Interviewer: The target is a prevent-host-death family protein from Actinocrispum wychmicini: MEPMPPMVSGRNPVADYLETIATTTIPVLIDRIRQGDATRELYREGRAVLLTAEAMLWLDELDMQEPGSV

The starting minibinder is: KKKKKKLRKKIKEKMKEAIKIAKRIFSKINFVVDFMDKVRGDGKPDDEALDTIESAIDTVQKNVDKLKKIVDMIAELAAKLAKEEQ

A model of the two together, with the target as the first chain:
């Protein structure tokens, strides 16, 4: 838990990852494809960040299994 | 009352939507890269192959625009949630 940024800090790391993907990673990939450049490593890195964001979101939902312990 | 819980739920729903669109974008990019490899291997990109690549890039760009809109909505909802937590 300590090695990862906490989701409860008011900054949402999933949102930050999604913004980076949308505004940086994917546009760079498109630009490189248009230049005919090799893009597989950047694609793999971007996909890994996306899957990390998905995993963080799923783990947050599991932690949100607030037991009905009243 | 339960506004904070509704905002958190809506933010999560939008994040799931954004992830889904981003997965579609990466899948399309993978298709384009694989297609380009096949065309280069043949050594003869014709006009139809070039049109296919350009059409796929246009589709990716449209999905990126959609993704950016969802990311903006997430930021707006998060700001609204932060105000509710004051």
């Amino acid at each position: 838990m300590e090695p990862m940024p906490p989701m409860v800090s008011g900054r949402n790391p999933v949102a930050d990852y999604l913004e980076t993907i949308a505004t940086t990673t994917i546009p760079v990939l498109i630009d490189r494809i248009r230049q005919g450049d090799a893009t597989r490593e950047l694609y793999r890195e971007g996909r890994a960040v996306l899957l990390t964001a998905e995993a963080m979101l799923w783990l947050d939902e599991l932690d949100m299994q607030e037991p009905g312990s009243v | 009352k339960k506004k904070k819980k509704k905002l958190r739920k809506k933010i999560k729903e939008k994040m799931k939507e954004a992830i889904k669109i981003a997965k579609r974008i990466f899948s399309k990019i993978n298709f384009v890269v694989d297609f380009m490899d096949k065309v280069r291997g043949d050594g003869k990109p014709d006009d139809e192959a070039l049109d296919t690549i350009e059409s796929a890039i246009d589709t990716v760009q449209k999905n990126v625009d959609k993704l950016k809109k969802i990311v903006d909505m997430i930021a707006e909802l998060a700001a609204k949630l932060a105000k509710e937590e004051q």

What is the site like?

Designer: Two binder helices lie along a largely helical target surface, where hydrophobic residues such as Leu18, Ile26 and Leu50 are bordered by charged ones, including Arg40 and Asp60. All structures and binding effects here are computed, not measured.

Interviewer: Each trial mutates the best binder so far, the template. True or false: p.Ile57Leu + p.Val64Thr is predicted to bind less tightly than the start.

Designer: False; predicted binding is tighter, making this the template. On the binder's second helix, Leu57 still meets target Ile33 and Arg34, and Thr64 still meets target Ile26. These unchanged contacts leave the gain unexplained.

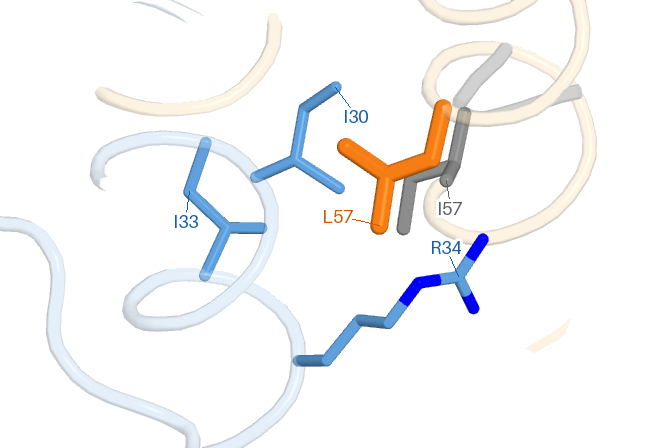
The p.Ile57Leu mutation near target Ile30, Ile33 and Arg34, with the old side chain gray, the new orange and target residues blue. Each close-up shows one of several predicted models, with close polar atoms joined by dashes; the discussion ignores those that don't recur across predictions.

Interviewer: Were the binder to carry p.Leu67Ser + p.Ala82Leu, how would it fare?

Designer: Likely worse than the template. Leu82 reaches target Gly10, but small, polar Ser67 only grazes target Ala22, and binder Ala18 loses target Leu18. Reduced hydrophobic contact may be the cost.

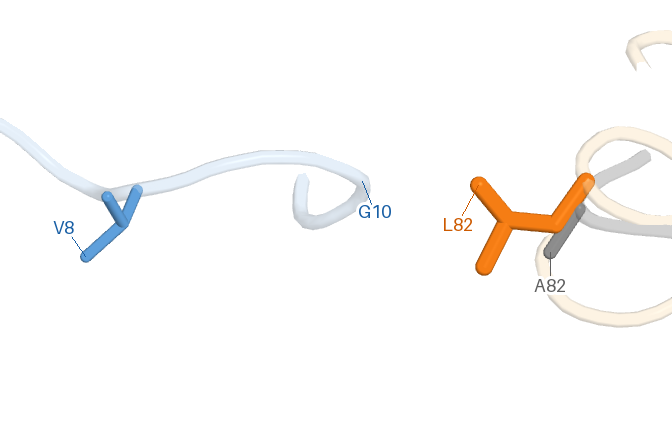
The p.Ala82Leu mutation near target Val8 and Gly10.

Interviewer: Does p.Val32Thr + p.Leu67Tyr gain or lose affinity?

Designer: Neither; predicted affinity is conserved. Tyr67 keeps target Ala22, adds Leu18 and Ile21, and hydrogen-bonds to that leucine's backbone. Thr32 mostly lets go of target Ile33, so the effects may cancel.

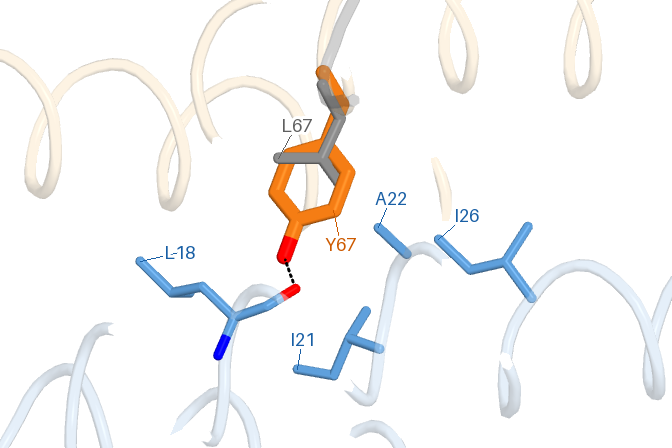
The p.Leu67Tyr mutation with target Leu18, Ile21, Ala22 and Ile26.

Interviewer: Does p.Ile29Gln + p.Ala78Val reduce affinity?

Designer: Yes, predicted affinity falls sharply. Val78 picks up target Asn12, while Gln29, on the first helix, keeps target Leu29 and trades Tyr43 for Ile33. A polar amide probably sits poorly among these hydrophobic groups.

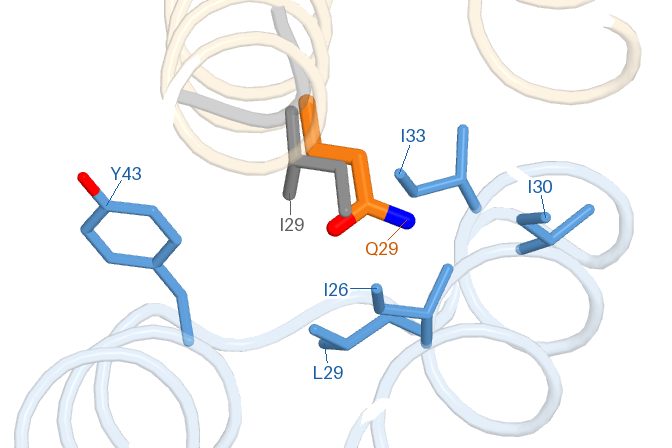
The p.Ile29Gln mutation amid target Ile26, Leu29, Ile30, Ile33 and Tyr43.

Interviewer: Is p.Val32Ala + p.Asp34Leu predicted to be the better binder?

Designer: No, comparable. Ala32 still reaches target Ile33. Leu34 gives up the salt bridge to target Arg40, which may be dispensable, or offset by binder Lys12's added contacts with target Asp60 and Met64.

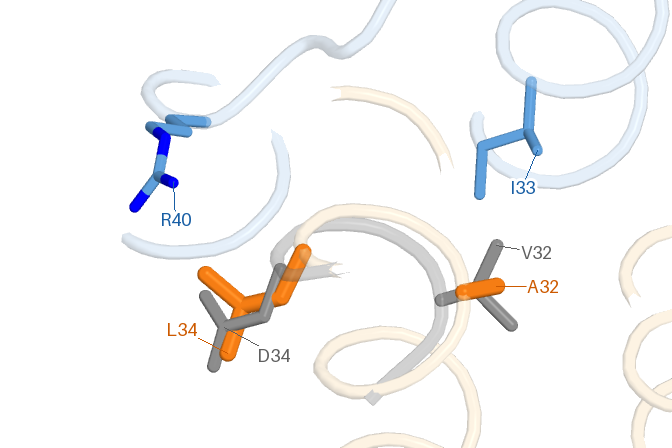
The p.Val32Ala + p.Asp34Leu mutations with target Ile33 and Arg40.

Interviewer: True or false: p.Lys16Phe + p.Val71Trp should bind less tightly than the template.

Designer: True, in the predictions. Phe16 swaps a salt bridge to target Glu61 for contact with Leu57 and Trp58. Trp71 keeps target Glu19 but trades Leu18 for Ala15. Binder Ala18 and Lys68 also lose contacts, so the bulky rings may disturb the fit.

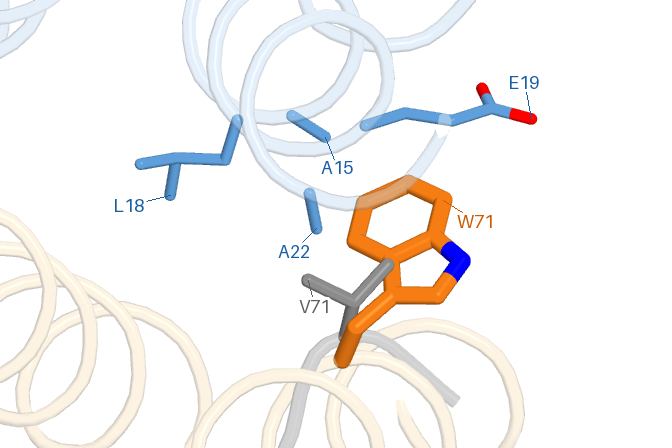
The p.Val71Trp mutation near target Ala15, Leu18, Glu19 and Ala22.

Interviewer: How would a binder carrying p.Val33Ile + p.Asp58Asn + p.Ala75Phe fare?

Designer: Likely better, and it becomes the template. Binder Ile33 keeps target Arg40 and adds Tyr43. Phe75 covers target Ala15 and Glu19, where alanine has no lasting contact. Asn58, like the aspartate, only brushes target Arg34. Extra buried surface plausibly helps, though no mutation is tested alone.

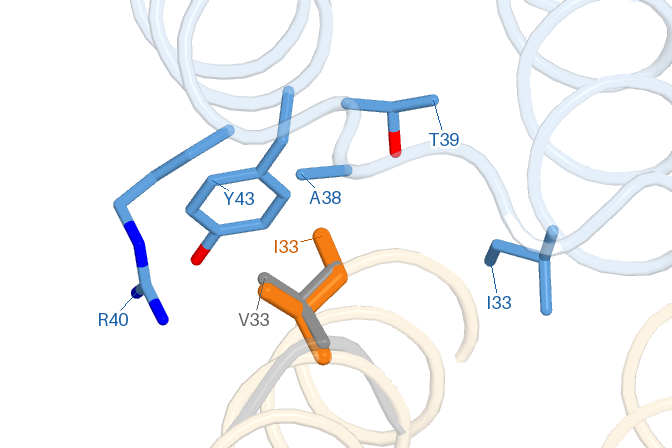
The p.Val33Ile mutation with target Ile33, Ala38, Thr39, Arg40 and Tyr43.

Interviewer: Is affinity gained or lost with p.Lys23Glu + p.Asp34Leu + p.Val71Thr?

Designer: Lost, by prediction. Glu23 turns a salt bridge with target Glu54 into a meeting of like charges, my main suspect. Leu34 drops target Arg40, a loss tolerated earlier, and the more polar Thr71 retains target Leu18 and Glu19.

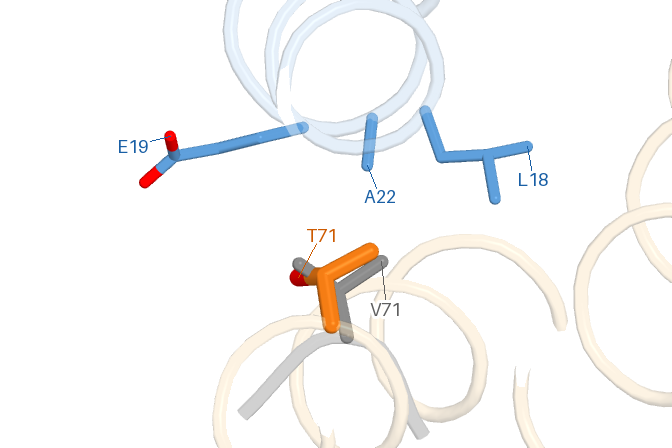
The p.Val71Thr mutation beside target Leu18, Glu19 and Ala22.

Interviewer: Does p.Lys12Tyr + p.Ala22Trp lower affinity?

Designer: Yes, the modelled drop is large. Tyr12 hydrogen-bonds to target Glu61 but forfeits the Asp60 salt bridge, and binder Lys16 loses its bridge to Glu61. Trp22 extends beyond target Leu50 to Ile21, Ile26 and Val49. Lost charge pairs or crowding may outweigh the added contact.

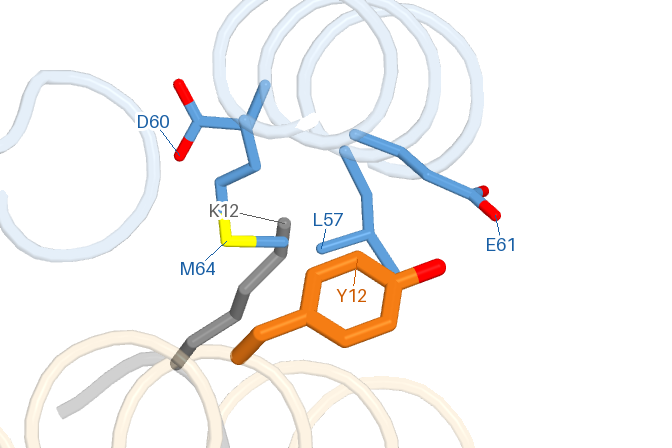
The p.Lys12Tyr mutation near target Leu57, Asp60, Glu61 and Met64.

Interviewer: Is p.Lys16Arg + p.Lys23Tyr + p.Glu54Pro predicted to bind better?

Designer: No, about equally. Arg16 preserves the bridge to target Glu61. Tyr23 replaces the bridge to target Glu54 with a hydrogen bond and adds Leu51, perhaps compensating for Pro54, which loses the second helix's bridge to target Arg34.

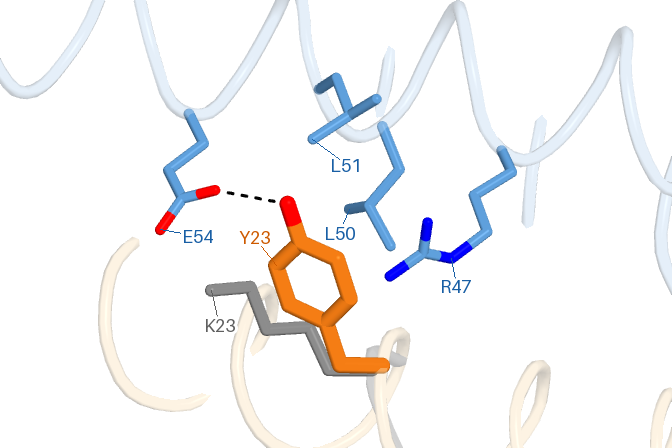
The p.Lys23Tyr mutation with target Arg47, Leu50, Leu51 and Glu54.

Interviewer: True or false: p.Lys12Arg + p.Met36Gln weakens predicted binding.

Designer: False; predicted binding strengthens, and this is the new template. Arg12 keeps target Asp60 and Leu57 while spreading onto Glu61 and Met64. Gln36 exchanges methionine's contacts with target Ile33 and Gly36 for a hydrogen bond to that isoleucine's backbone. Either could contribute.

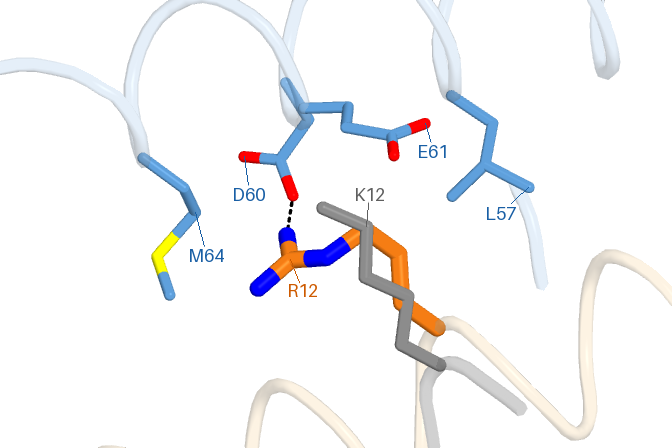
The p.Lys12Arg mutation beside target Leu57, Asp60, Glu61 and Met64.

Interviewer: Were the binder given p.Met15Gln + p.Asn30Asp + p.Lys68Gln, how would it compare?

Designer: Likely on par with the template. Gln15 loses target Ala15 and Leu18 but hydrogen-bonds to Asn12. Gln68 loses target Thr23 but bonds to Ala22's backbone, and Asp30 stays against target Tyr43. The new polar bonds may balance the lost packing.

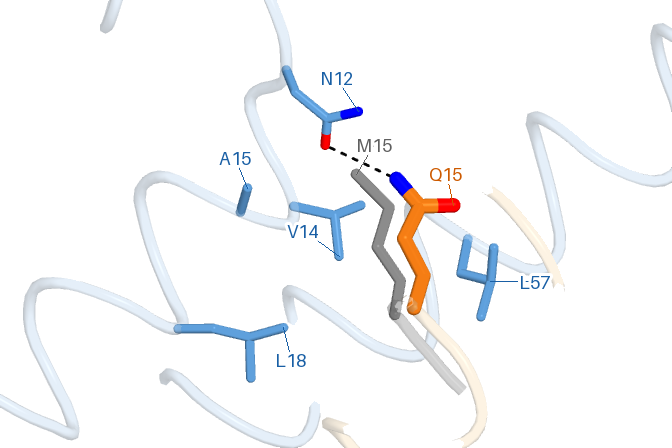
The p.Met15Gln mutation among target Asn12, Val14, Ala15, Leu18 and Leu57.

Interviewer: Does p.Ile29Leu + p.Asn30Asp gain or lose affinity?

Designer: Neither; computed affinity holds. Leu29 stays hydrophobic, keeping target Leu29 and trading Ile26 for Tyr43. Asp30 adds a salt bridge to target Arg40, with no evident net benefit.

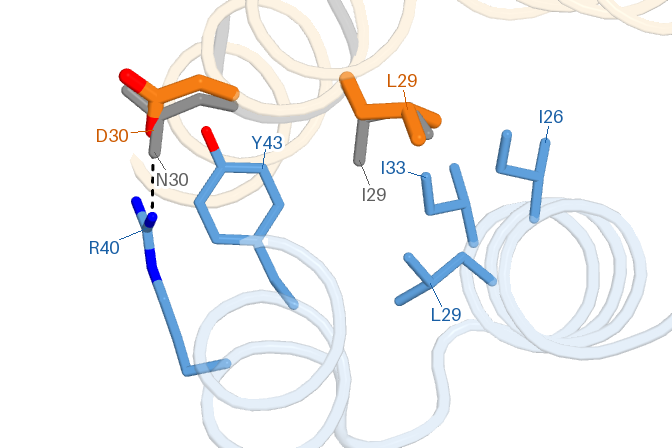
The p.Ile29Leu + p.Asn30Asp mutations with target Ile26, Leu29, Ile33, Arg40 and Tyr43.

Interviewer: Does p.Ile19Phe + p.Phe26Val reduce affinity?

Designer: Yes, predicted affinity drops steeply. Binder Phe26 nestles among target Ile21, Ile26, Tyr43, Gly46, Arg47 and Leu50; valine reaches only Gly46 and Leu50, probably leaving a cavity. Phe19 also shifts from target Leu50 and Glu54 to Val14, Leu18, Ala53 and Leu57.

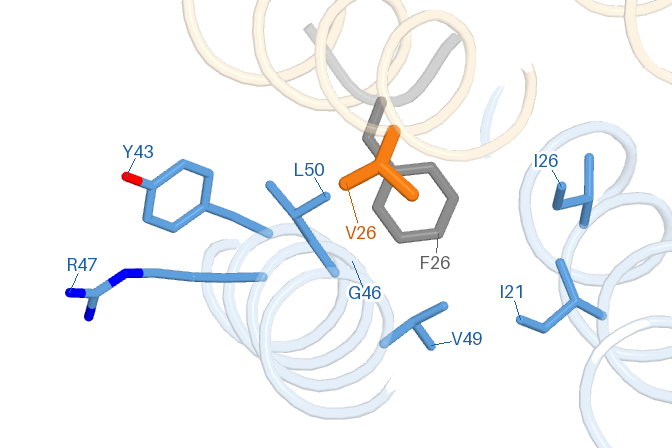
The p.Phe26Val mutation amid target Ile21, Ile26, Tyr43, Gly46, Arg47, Val49 and Leu50.

Interviewer: Is p.Phe26Trp + p.Glu54Trp + p.Leu67Gly predicted to be better?

Designer: No, far worse, and the binder's placement is too uncertain to read contacts. Tryptophan may overfill Phe26's pocket, Trp54 removes the charge that pairs with target Arg34, and Gly67 may loosen its helix beside target Ala22.

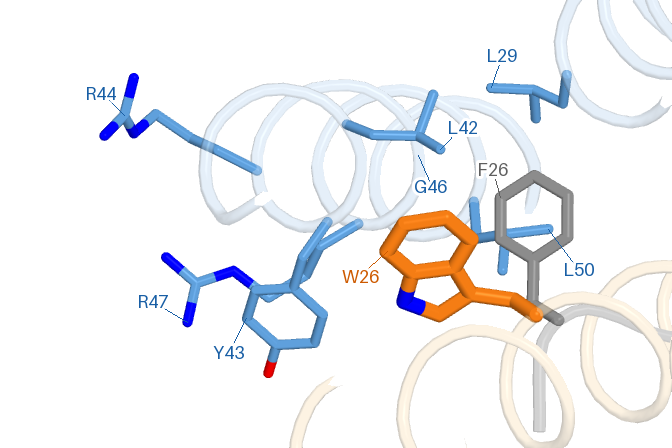
The p.Phe26Trp mutation with target Leu29, Leu42, Tyr43, Arg44, Gly46, Arg47 and Leu50.

Interviewer: True or false: p.Arg12His + p.Ile33Thr + p.Leu57Asp is expected to bind less tightly.

Designer: True; predicted binding is much weaker. His12 reduces the target Asp60 salt bridge to a hydrogen bond. Thr33 bonds to target Thr39 but loses Tyr43. Asp57 abandons target Ile33 and bridges to Arg34, while binder Glu54 loses its own bridge there. These polar contacts apparently cannot replace what is lost.

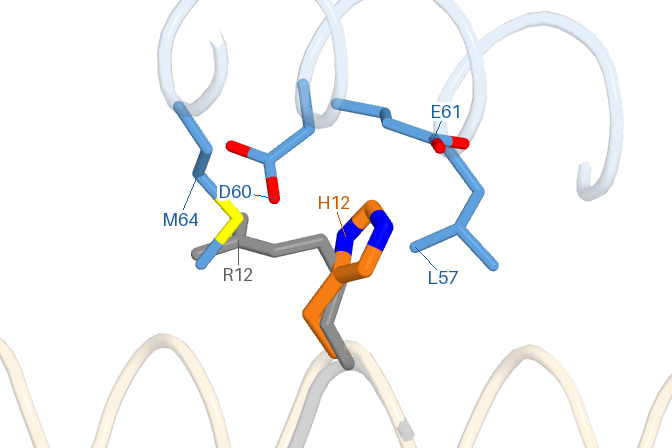
The p.Arg12His mutation near target Leu57, Asp60, Glu61 and Met64.

Interviewer: Which design comes out best overall?

Designer: The one carrying p.Lys12Arg + p.Val33Ile + p.Met36Gln + p.Ile57Leu + p.Asp58Asn + p.Val64Thr + p.Ala75Phe, predicted to bind far better than the start, with a confidently modelled interface: KKKKKKLRKKIREKMKEAIKIAKRIFSKINFVIDFQDKVRGDGKPDDEALDTIESALNTVQKNTDKLKKIVDMIFELAAKLAKEEQ

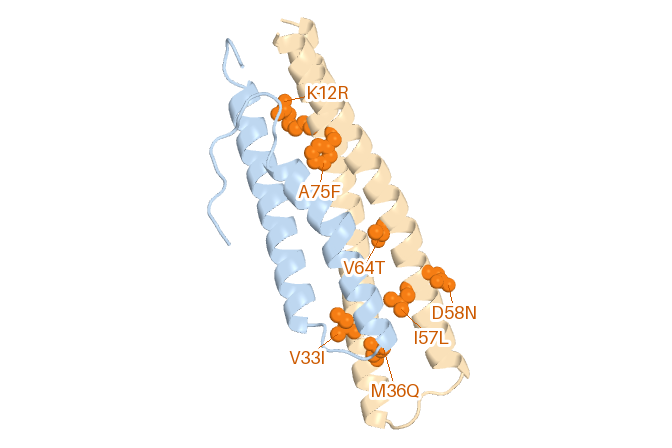
The final complex, with the target pale blue, the binder pale orange and side chains that differ from the start as orange spheres.

Interviewer: What does this target want from a binder?

Designer: Mutations come in groups, so individual preferences are inferences. The predictions favor a hydrophobic center: binder Phe26 in the pocket by target Tyr43 and Leu50, isoleucine or leucine at binder 29, and small Ala22. Around it, they favor binder Ile33 against target Tyr43, Leu57 against target Ile33, leucine or tyrosine at 67 and Val71 near target Ala22 and Leu18, and Phe75 over target Ala15.

Toward the edge, they favor positive residues at binder 12 and 16 facing target Asp60 and Glu61, lysine or tyrosine at 23 facing target Glu54, and Gln36 bonding to the target backbone. Individual bridges to target Arg40 seem to matter less.

They disfavor designs that resize binder 26, put tryptophan at 22 or 71, shrink 67, make 29, 33 or 57 polar, or set an acid opposite target Glu54.